# Mutating a minibinder against LolA

The target is the outer membrane lipoprotein carrier protein LolA from Leptotrichiaceae.

Target sequence: MKKIFALTILLTSLNFSKTFDFLQQNFNAEIVEFSEINNKKKKKIYNLEYMPNTVKFEVLEPKLNKGEIITYSNGKKTLYSPKLKQTVEQKLSFDDTSLYSILEELSNMDKNSTYEIKNRKYIFENKVLVEIIADKYKIRFSEYIDKKPQKIQYISNYANFEYLIKY

Starting binder sequence: MSEKEEAKAVIRAILANELGIEDEEEIEELIKEYKKMSPEEAEKKFLKLLKENFANEDLLQMYLALVMAAWKRLNQ

Structure prediction before any mutation:
């Protein structure tokens, strides 16, 4: 009885200690992505299916890409093409611009973490994260609802991304 | 739609949506030219087209792999 109770407390304590509780749970969202790379602007719309161990983005727009599925799981990134009925796979590496990498970083933030790690500065206002400053880019978080950011902006000299998230 | 038509549609989508090549005659001529190449030549040419339009290597390599899969199906 006491050993089982202690394990239960430990497991719930670990989940409760995370800065972003919603990233410890399953959820769905609609994502509008605006990007500008080398003065070329693109817009994409995704359905996000989020699970802590598996994150899926299903393309809704553009129409020609509709139904493509990008999956992040088990250290791998896959792209399924419904037109080819084929999946291509890559080993996952760090991609500072991707929404997946941003959400993964947020999901790993502990409430007791320091605000400066390896030249990354975490700026909080009113106890919510508003900015991450890295060496060559910054990420801004805004339009919070129920402690979840509805707007995430990646800003650098070579690329800008804006993610609008409807939970 | 046939397998070859689906493969061509994938190549068209990458050319139009990722690279901004929207002219149908330009797309058709590019596809004709690339069909004549060896797989190694075609991959180098697609890599060159894609390289300037992706911010990250993972996404570049994923779309390169996708376009090559479509090209191989078109050439079977």
């Amino acid at each position: 009885m006491k050993k089982i109770f202690a394990l239960t407390i430990l497991l719930t304590s670990l989940n409760f200690s995370k800065t972003f509780d919603f990233l410890q749970q399953n959820f769905n969202a609609e994502i509008v992505e605006f990007s500008e790379i080398n003065n070329k602007k693109k817009k994409k719309i995704y359905n996000l299916e989020y699970m802590p161990n598996t994150v899926k983005f299903e393309v809704l727009e553009p129409k020609l890409n509709k139904g493509e599925i990008i999956t992040y799981s088990n250290g791998k990134k896959t792209l399924y093409s419904p037109k080819l009925k084929q999946t291509v796979e890559q080993k996952l590496s760090f991609d500072d611009t991707s929404l997946y990498s941003i959400l993964e970083e947020l999901s790993n933030m502990d409430k007791n973490s320091t605000y400066e790690i390896k030249n990354r500065k975490y700026i909080f206002e009113n106890k919510v994260l508003v900015e991450i400053i890295a060496d060559k880019y910054k990420i801004r978080f805004s339009e919070y609802i129920d402690k979840k950011p509805q707007k995430i902006q990646y800003i650098s000299n070579y690329a800008n991304f804006e993610y609008l998230i409807k939970y | 739609m046939s397998e070859k038509e689906e493969a061509k549609a994938v190549i068209r989508a990458i050319l139009a949506n990722e690279l901004g090549i929207e002219d149908e005659e330009e797309i058709e001529e590019l596809i004709k030219e690339y069909k004549k190449m060896s797989p190694e030549e075609a991959e180098k040419k697609f890599l060159k087209l894609l390289k300037e339009n992706f911010a990250n290597e993972d996404l570049l390599q994923m779309y390169l792999a996708l376009v090559m899969a479509a090209w191989k199906r078109l050439n079977q």

Every structure and binding outcome described here is computed rather than measured.

## Design 1

What does E22K, in a binder loop, do to binding?

Prediction: Binding is essentially unchanged, and the starting sequence remains the parent. Neither Glu22 nor Lys22 makes lasting contact with the target, which may explain why the charge reversal matters so little.

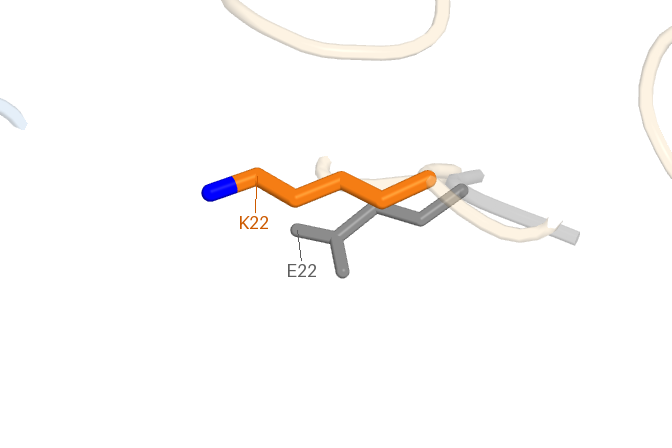
E22K, with no target residue near enough to draw; close-ups show old side chains in gray, new ones in orange and target residues in blue. These views use one predicted model apiece and draw its polar contacts as dashes; only those that persist from model to model count as bonds in the text.

## Design 2

How does L50M/E52D/A69L, in binder helices 3 and 4, fare?

Prediction: It is predicted to boost binding and becomes the parent sequence. Ala69 only grazes the target's Leu84 and Gln86, whereas the larger Leu69 packs against its Val88. Asp52 keeps a backbone hydrogen bond with target Asn38, and position 50 has no stable contact either way. Added hydrophobic packing is a plausible cause, but no mutation is isolated.

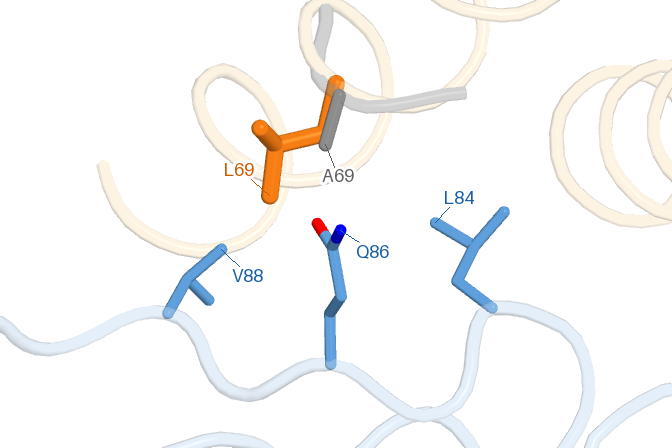
A69L with target Leu84, Gln86 and Val88.

## Design 3

What follows from D52S/A55G/D58P, spanning the binder's turn from helix 3 into helix 4?

Prediction: The predicted effect is neutral, so the parent sequence stays. Ser52 loses the bond with target Asn38, and Gly55 gives up alanine's packing on target Ile37, Thr97 and Phe161. Pro58 trades hydrogen bonds with target Ser93 for a backbone bond with Lys77. Gains and losses may cancel.

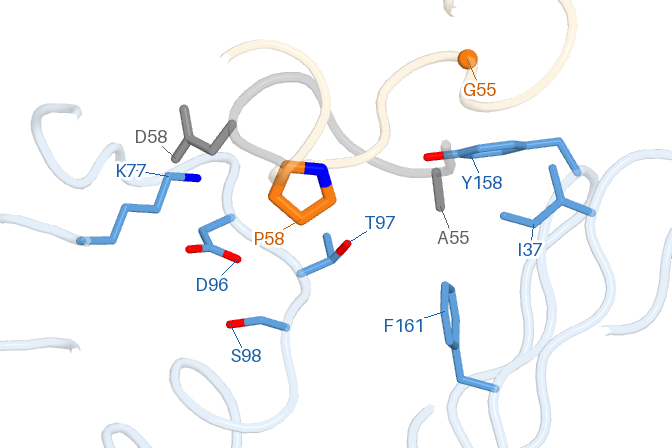
D58P and A55G with target Ile37, Lys77, Asp96, Thr97, Ser98, Tyr158 and Phe161.

## Design 4

What is the effect of E6Y in binder helix 1?

Prediction: Modelled binding holds level, and the mutation is dropped. Tyr6 lies against target Lys83 just as Glu6 does, so the aromatic ring seems to add little.

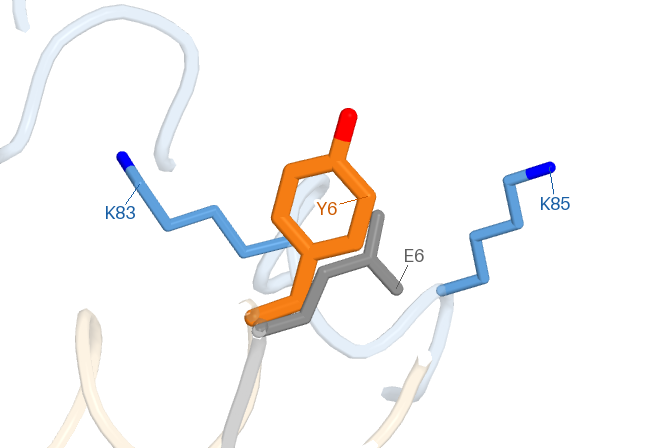
E6Y with target Lys83 and Lys85.

## Design 5

How does A13R/E18D/Y63W, in binder helices 1 and 4, compare with the parent sequence?

Prediction: It is predicted to diminish binding and is set aside. Arg13 keeps its contact with target Leu64, reaches Asn65 and forms a salt bridge with Glu68. Trp63 also meets that glutamate while staying on target Leu79. However, Asp18 loses Glu18's salt bridges with target Lys42 and Lys44. The bulkier residues may crowd this patch, though no single mutation can be blamed.

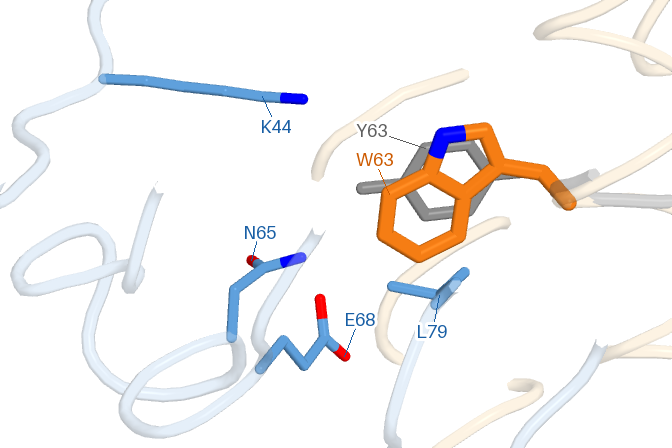
Y63W with target Lys44, Asn65, Glu68 and Leu79.

## Design 6

What happens with D52N in binder helix 3?

Prediction: No real change in binding is expected, and Asp52 stays. Both residues form a backbone hydrogen bond with target Asn38, which presumably needs no side-chain charge.

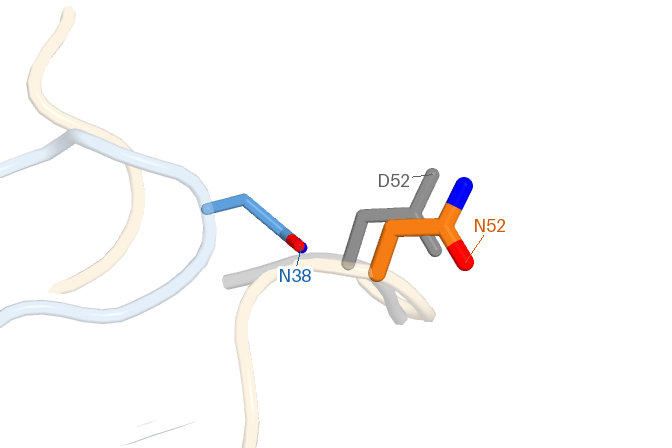
D52N with target Asn38.

## Design 7

What does E18A do in binder helix 1?

Prediction: The predicted effect is negligible, leaving the parent sequence in place. Ala18 loses the salt bridges with target Lys42 and Lys44. Meanwhile, binder Asn17 shifts from target Pro62 and Asn65 to a backbone bond with Lys42, and binder Tyr63 gains a hydrogen bond to target Glu68. These rearrangements may compensate.

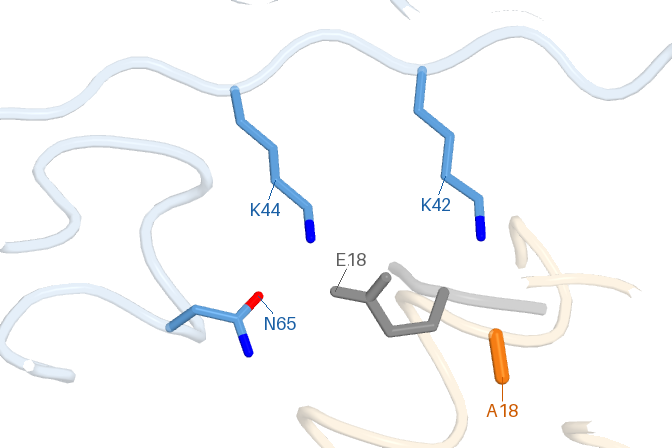
E18A with target Lys42, Lys44 and Asn65.

## Design 8

How does binding respond to A70V in binder helix 4?

Prediction: The predicted effect is negative, so Ala70 is kept. Valine still rests on target Leu84, but binder Leu19 loses its backbone bond with target Lys40. A branched side chain may fit poorly here, and valine also favors helices less than alanine does.

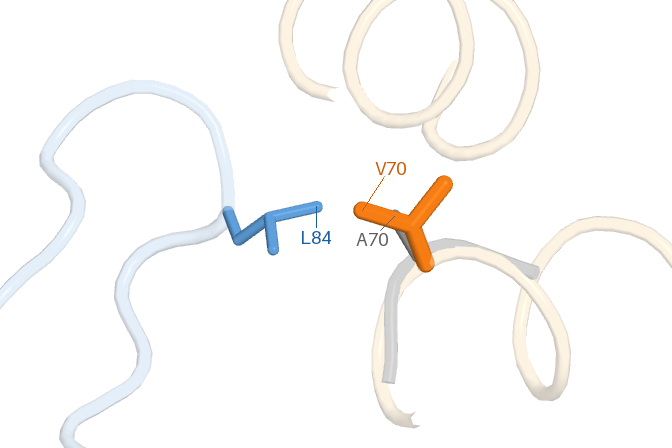
A70V with target Leu84.

## Design 9

What comes of D58S, near the start of binder helix 4?

Prediction: This mutation is predicted to boost binding and joins the parent sequence. Asp58 hydrogen-bonds to target Ser93, while Ser58 bonds to target Lys77 instead. A small, neutral side chain may sit more comfortably near the target's acidic Asp95 and Asp96.

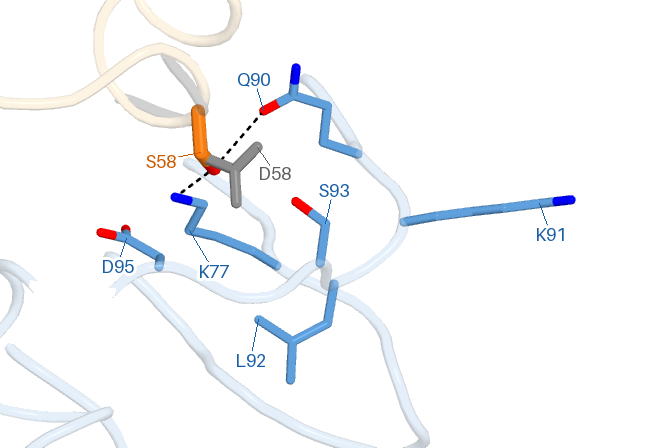
D58S with target Lys77, Gln90, Lys91, Leu92, Ser93 and Asp95.

## Design 10

How does A70I, in binder helix 4, fare?

Prediction: It is predicted to diminish binding sharply and is discarded. Ala70 packs against target Leu84, but with isoleucine the complex cannot be modelled reliably, so the new contacts are unknown. Together with valine's result, this suggests there is little room here.

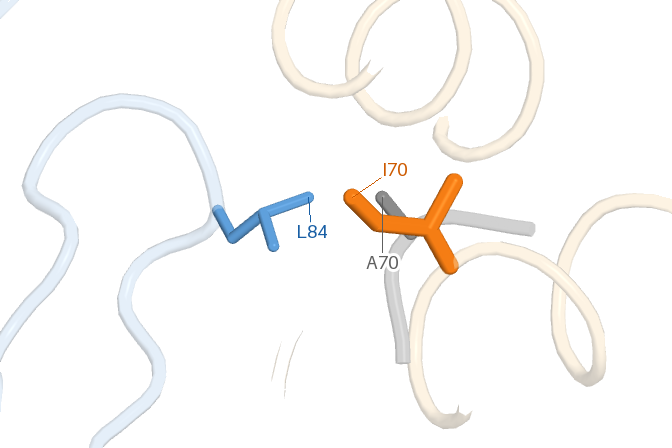
A70I with target Leu84.

## Design 11

What is the effect of E18D/E22K, in binder helix 1 and the following loop?

Prediction: The predicted effect is positive, and both mutations are carried forward. The shorter Asp18 keeps the salt bridge with target Lys44 and the backbone bond with Lys42, and exchanges the Lys42 salt bridge for a hydrogen bond to Asn65. Binder Asn56 gains a bond to target Thr97's backbone.

Lys22 still has no stable contact and was neutral alone in an earlier parent, making Asp18 the likelier contributor. It is not isolated, however, and Design 5 suggests that its contacts depend on its neighbors.

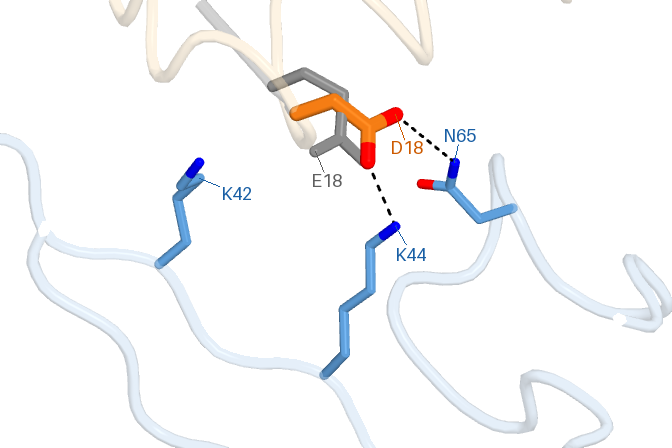
E18D with target Lys42, Lys44 and Asn65.

## Design 12

What follows from N53I/A70W/R73W, in binder helices 3 and 4?

Prediction: The predicted effect is strongly negative, and the parent sequence stands. No reliable bound arrangement emerges. In the parent, Asn53 hydrogen-bonds with target Lys40 and Lys42, while Arg73 packs on target Leu84 and bonds to its backbone. Hydrophobic replacements could disrupt these bonds, but the bulk at position 70 might alone explain the result.

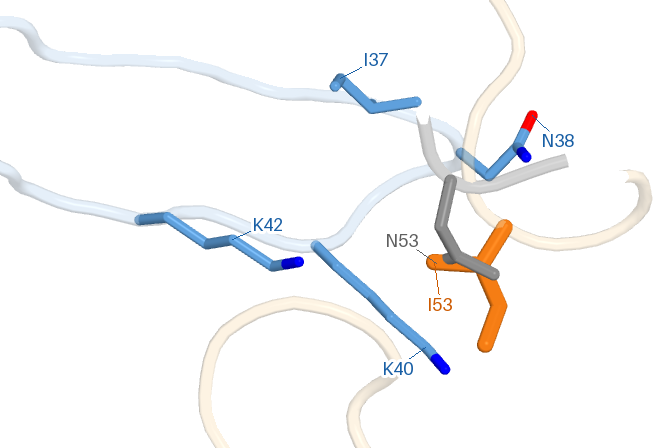
N53I with target Ile37, Asn38, Lys40 and Lys42.

## Design 13

What does A9E do in binder helix 1?

Prediction: A boost to binding is predicted, and Glu9 enters the parent sequence. Like alanine, it packs against target Lys83. Opposite charges may help, although no salt bridge appears. Elsewhere, binder Leu69 regains contact with target Val88, while binder Asn56 and Ser58 lose bonds to target Thr97 and Asp96, respectively. The contacts do not clearly explain the gain.

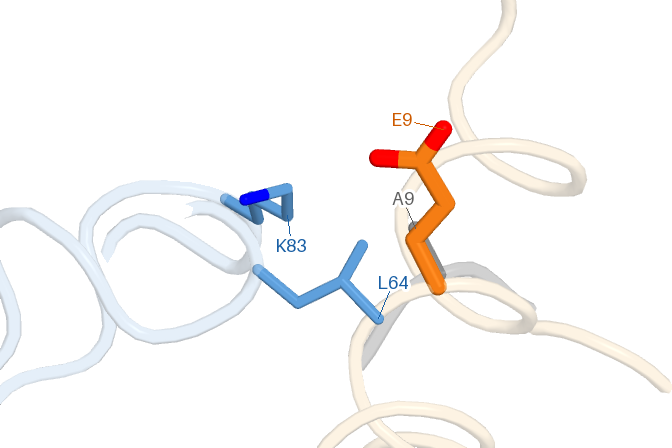
A9E with target Leu64 and Lys83.

## Design 14

How does Q61D, in binder helix 4, affect binding?

Prediction: Its predicted effect is positive, and it is kept. Gln61 packs against target Gln90, which the shorter Asp61 only brushes. Binder Asn53, Ala55 and Asn56 gain packing on target Lys40, Ile37 and Phe161, respectively, while Ser58 loses a bond to target Lys77 and Leu69 leaves target Val88. The benefit may be indirect, from the binder's loop settling closer.

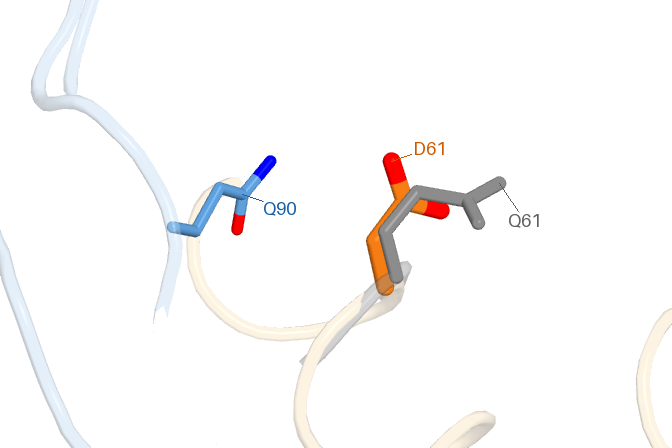
Q61D with target Gln90.

## Design 15

What happens with F54Y/L66H, in a binder loop and helix 4?

Prediction: The pair is predicted to diminish binding and is not adopted. Tyr54 loses Phe54's backbone bond with target Tyr158. Leu66 packs on target Leu79, Ser81 and Leu84, but His66 keeps only Leu79, and binder Met62 leaves target Val88 and Gln90. New contacts, including a salt bridge from binder Asp61 to target Lys77, apparently fail to compensate. Polar histidine may suit this largely hydrophobic patch poorly, though the mutations are not separated.

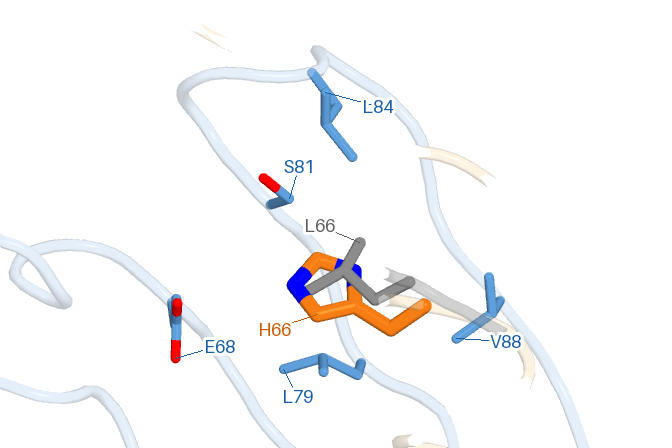
L66H with target Glu68, Leu79, Ser81, Leu84 and Val88.

## The final sequence

Design 14 is the best overall, carrying A9E/E18D/E22K/L50M/E52D/D58S/Q61D/A69L. It is predicted to bind far better than the starting sequence, with a confidently modelled interface.

Final binder sequence: MSEKEEAKEVIRAILANDLGIKDEEEIEELIKEYKKMSPEEAEKKFLKLMKDNFANESLLDMYLALVMLAWKRLNQ

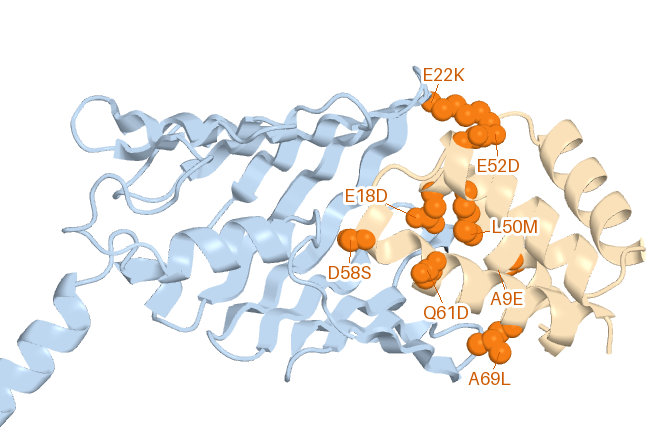
The final complex, with the target in pale blue, the binder in pale orange and side chains that differ from the start as orange spheres.

## What this target wants from a binder

The predictions favor a snug, nonpolar face on binder helix 4, where Met62, Tyr63, Ala65, Leu66 and Ala70 cover the target's Leu79, Leu84 and Val88. Binder Arg73 adds a bond to Leu84's backbone. Position 70 does best as alanine, position 58 as serine and position 61 as aspartate.

On helix 1, they favor acidic residues near target lysines, with Glu9 beside Lys83 and Asp18 paired with Lys44, although alanine is tolerated at 18. Binder Val10 and Ala13 supply compact packing on target Leu84 and Leu64, and binder Asn17 bonds to target Asn65.

Between helices 3 and 4, the favored sequence keeps polar Asn53 bonded to target Lys40 and Lys42, and binder residues 54 to 57 against the target's Ile37, Tyr158 and Phe161. Binder positions 6, 22 and 52 appear tolerant of the substitutions tried.

The clearest thing to avoid is a larger side chain at binder position 70. With less certainty, since these were tried only in combination, the predictions also disfavor histidine at 66 with tyrosine at 54, added bulk at 13 and 63, and hydrophobic replacements for Asn53 and Arg73.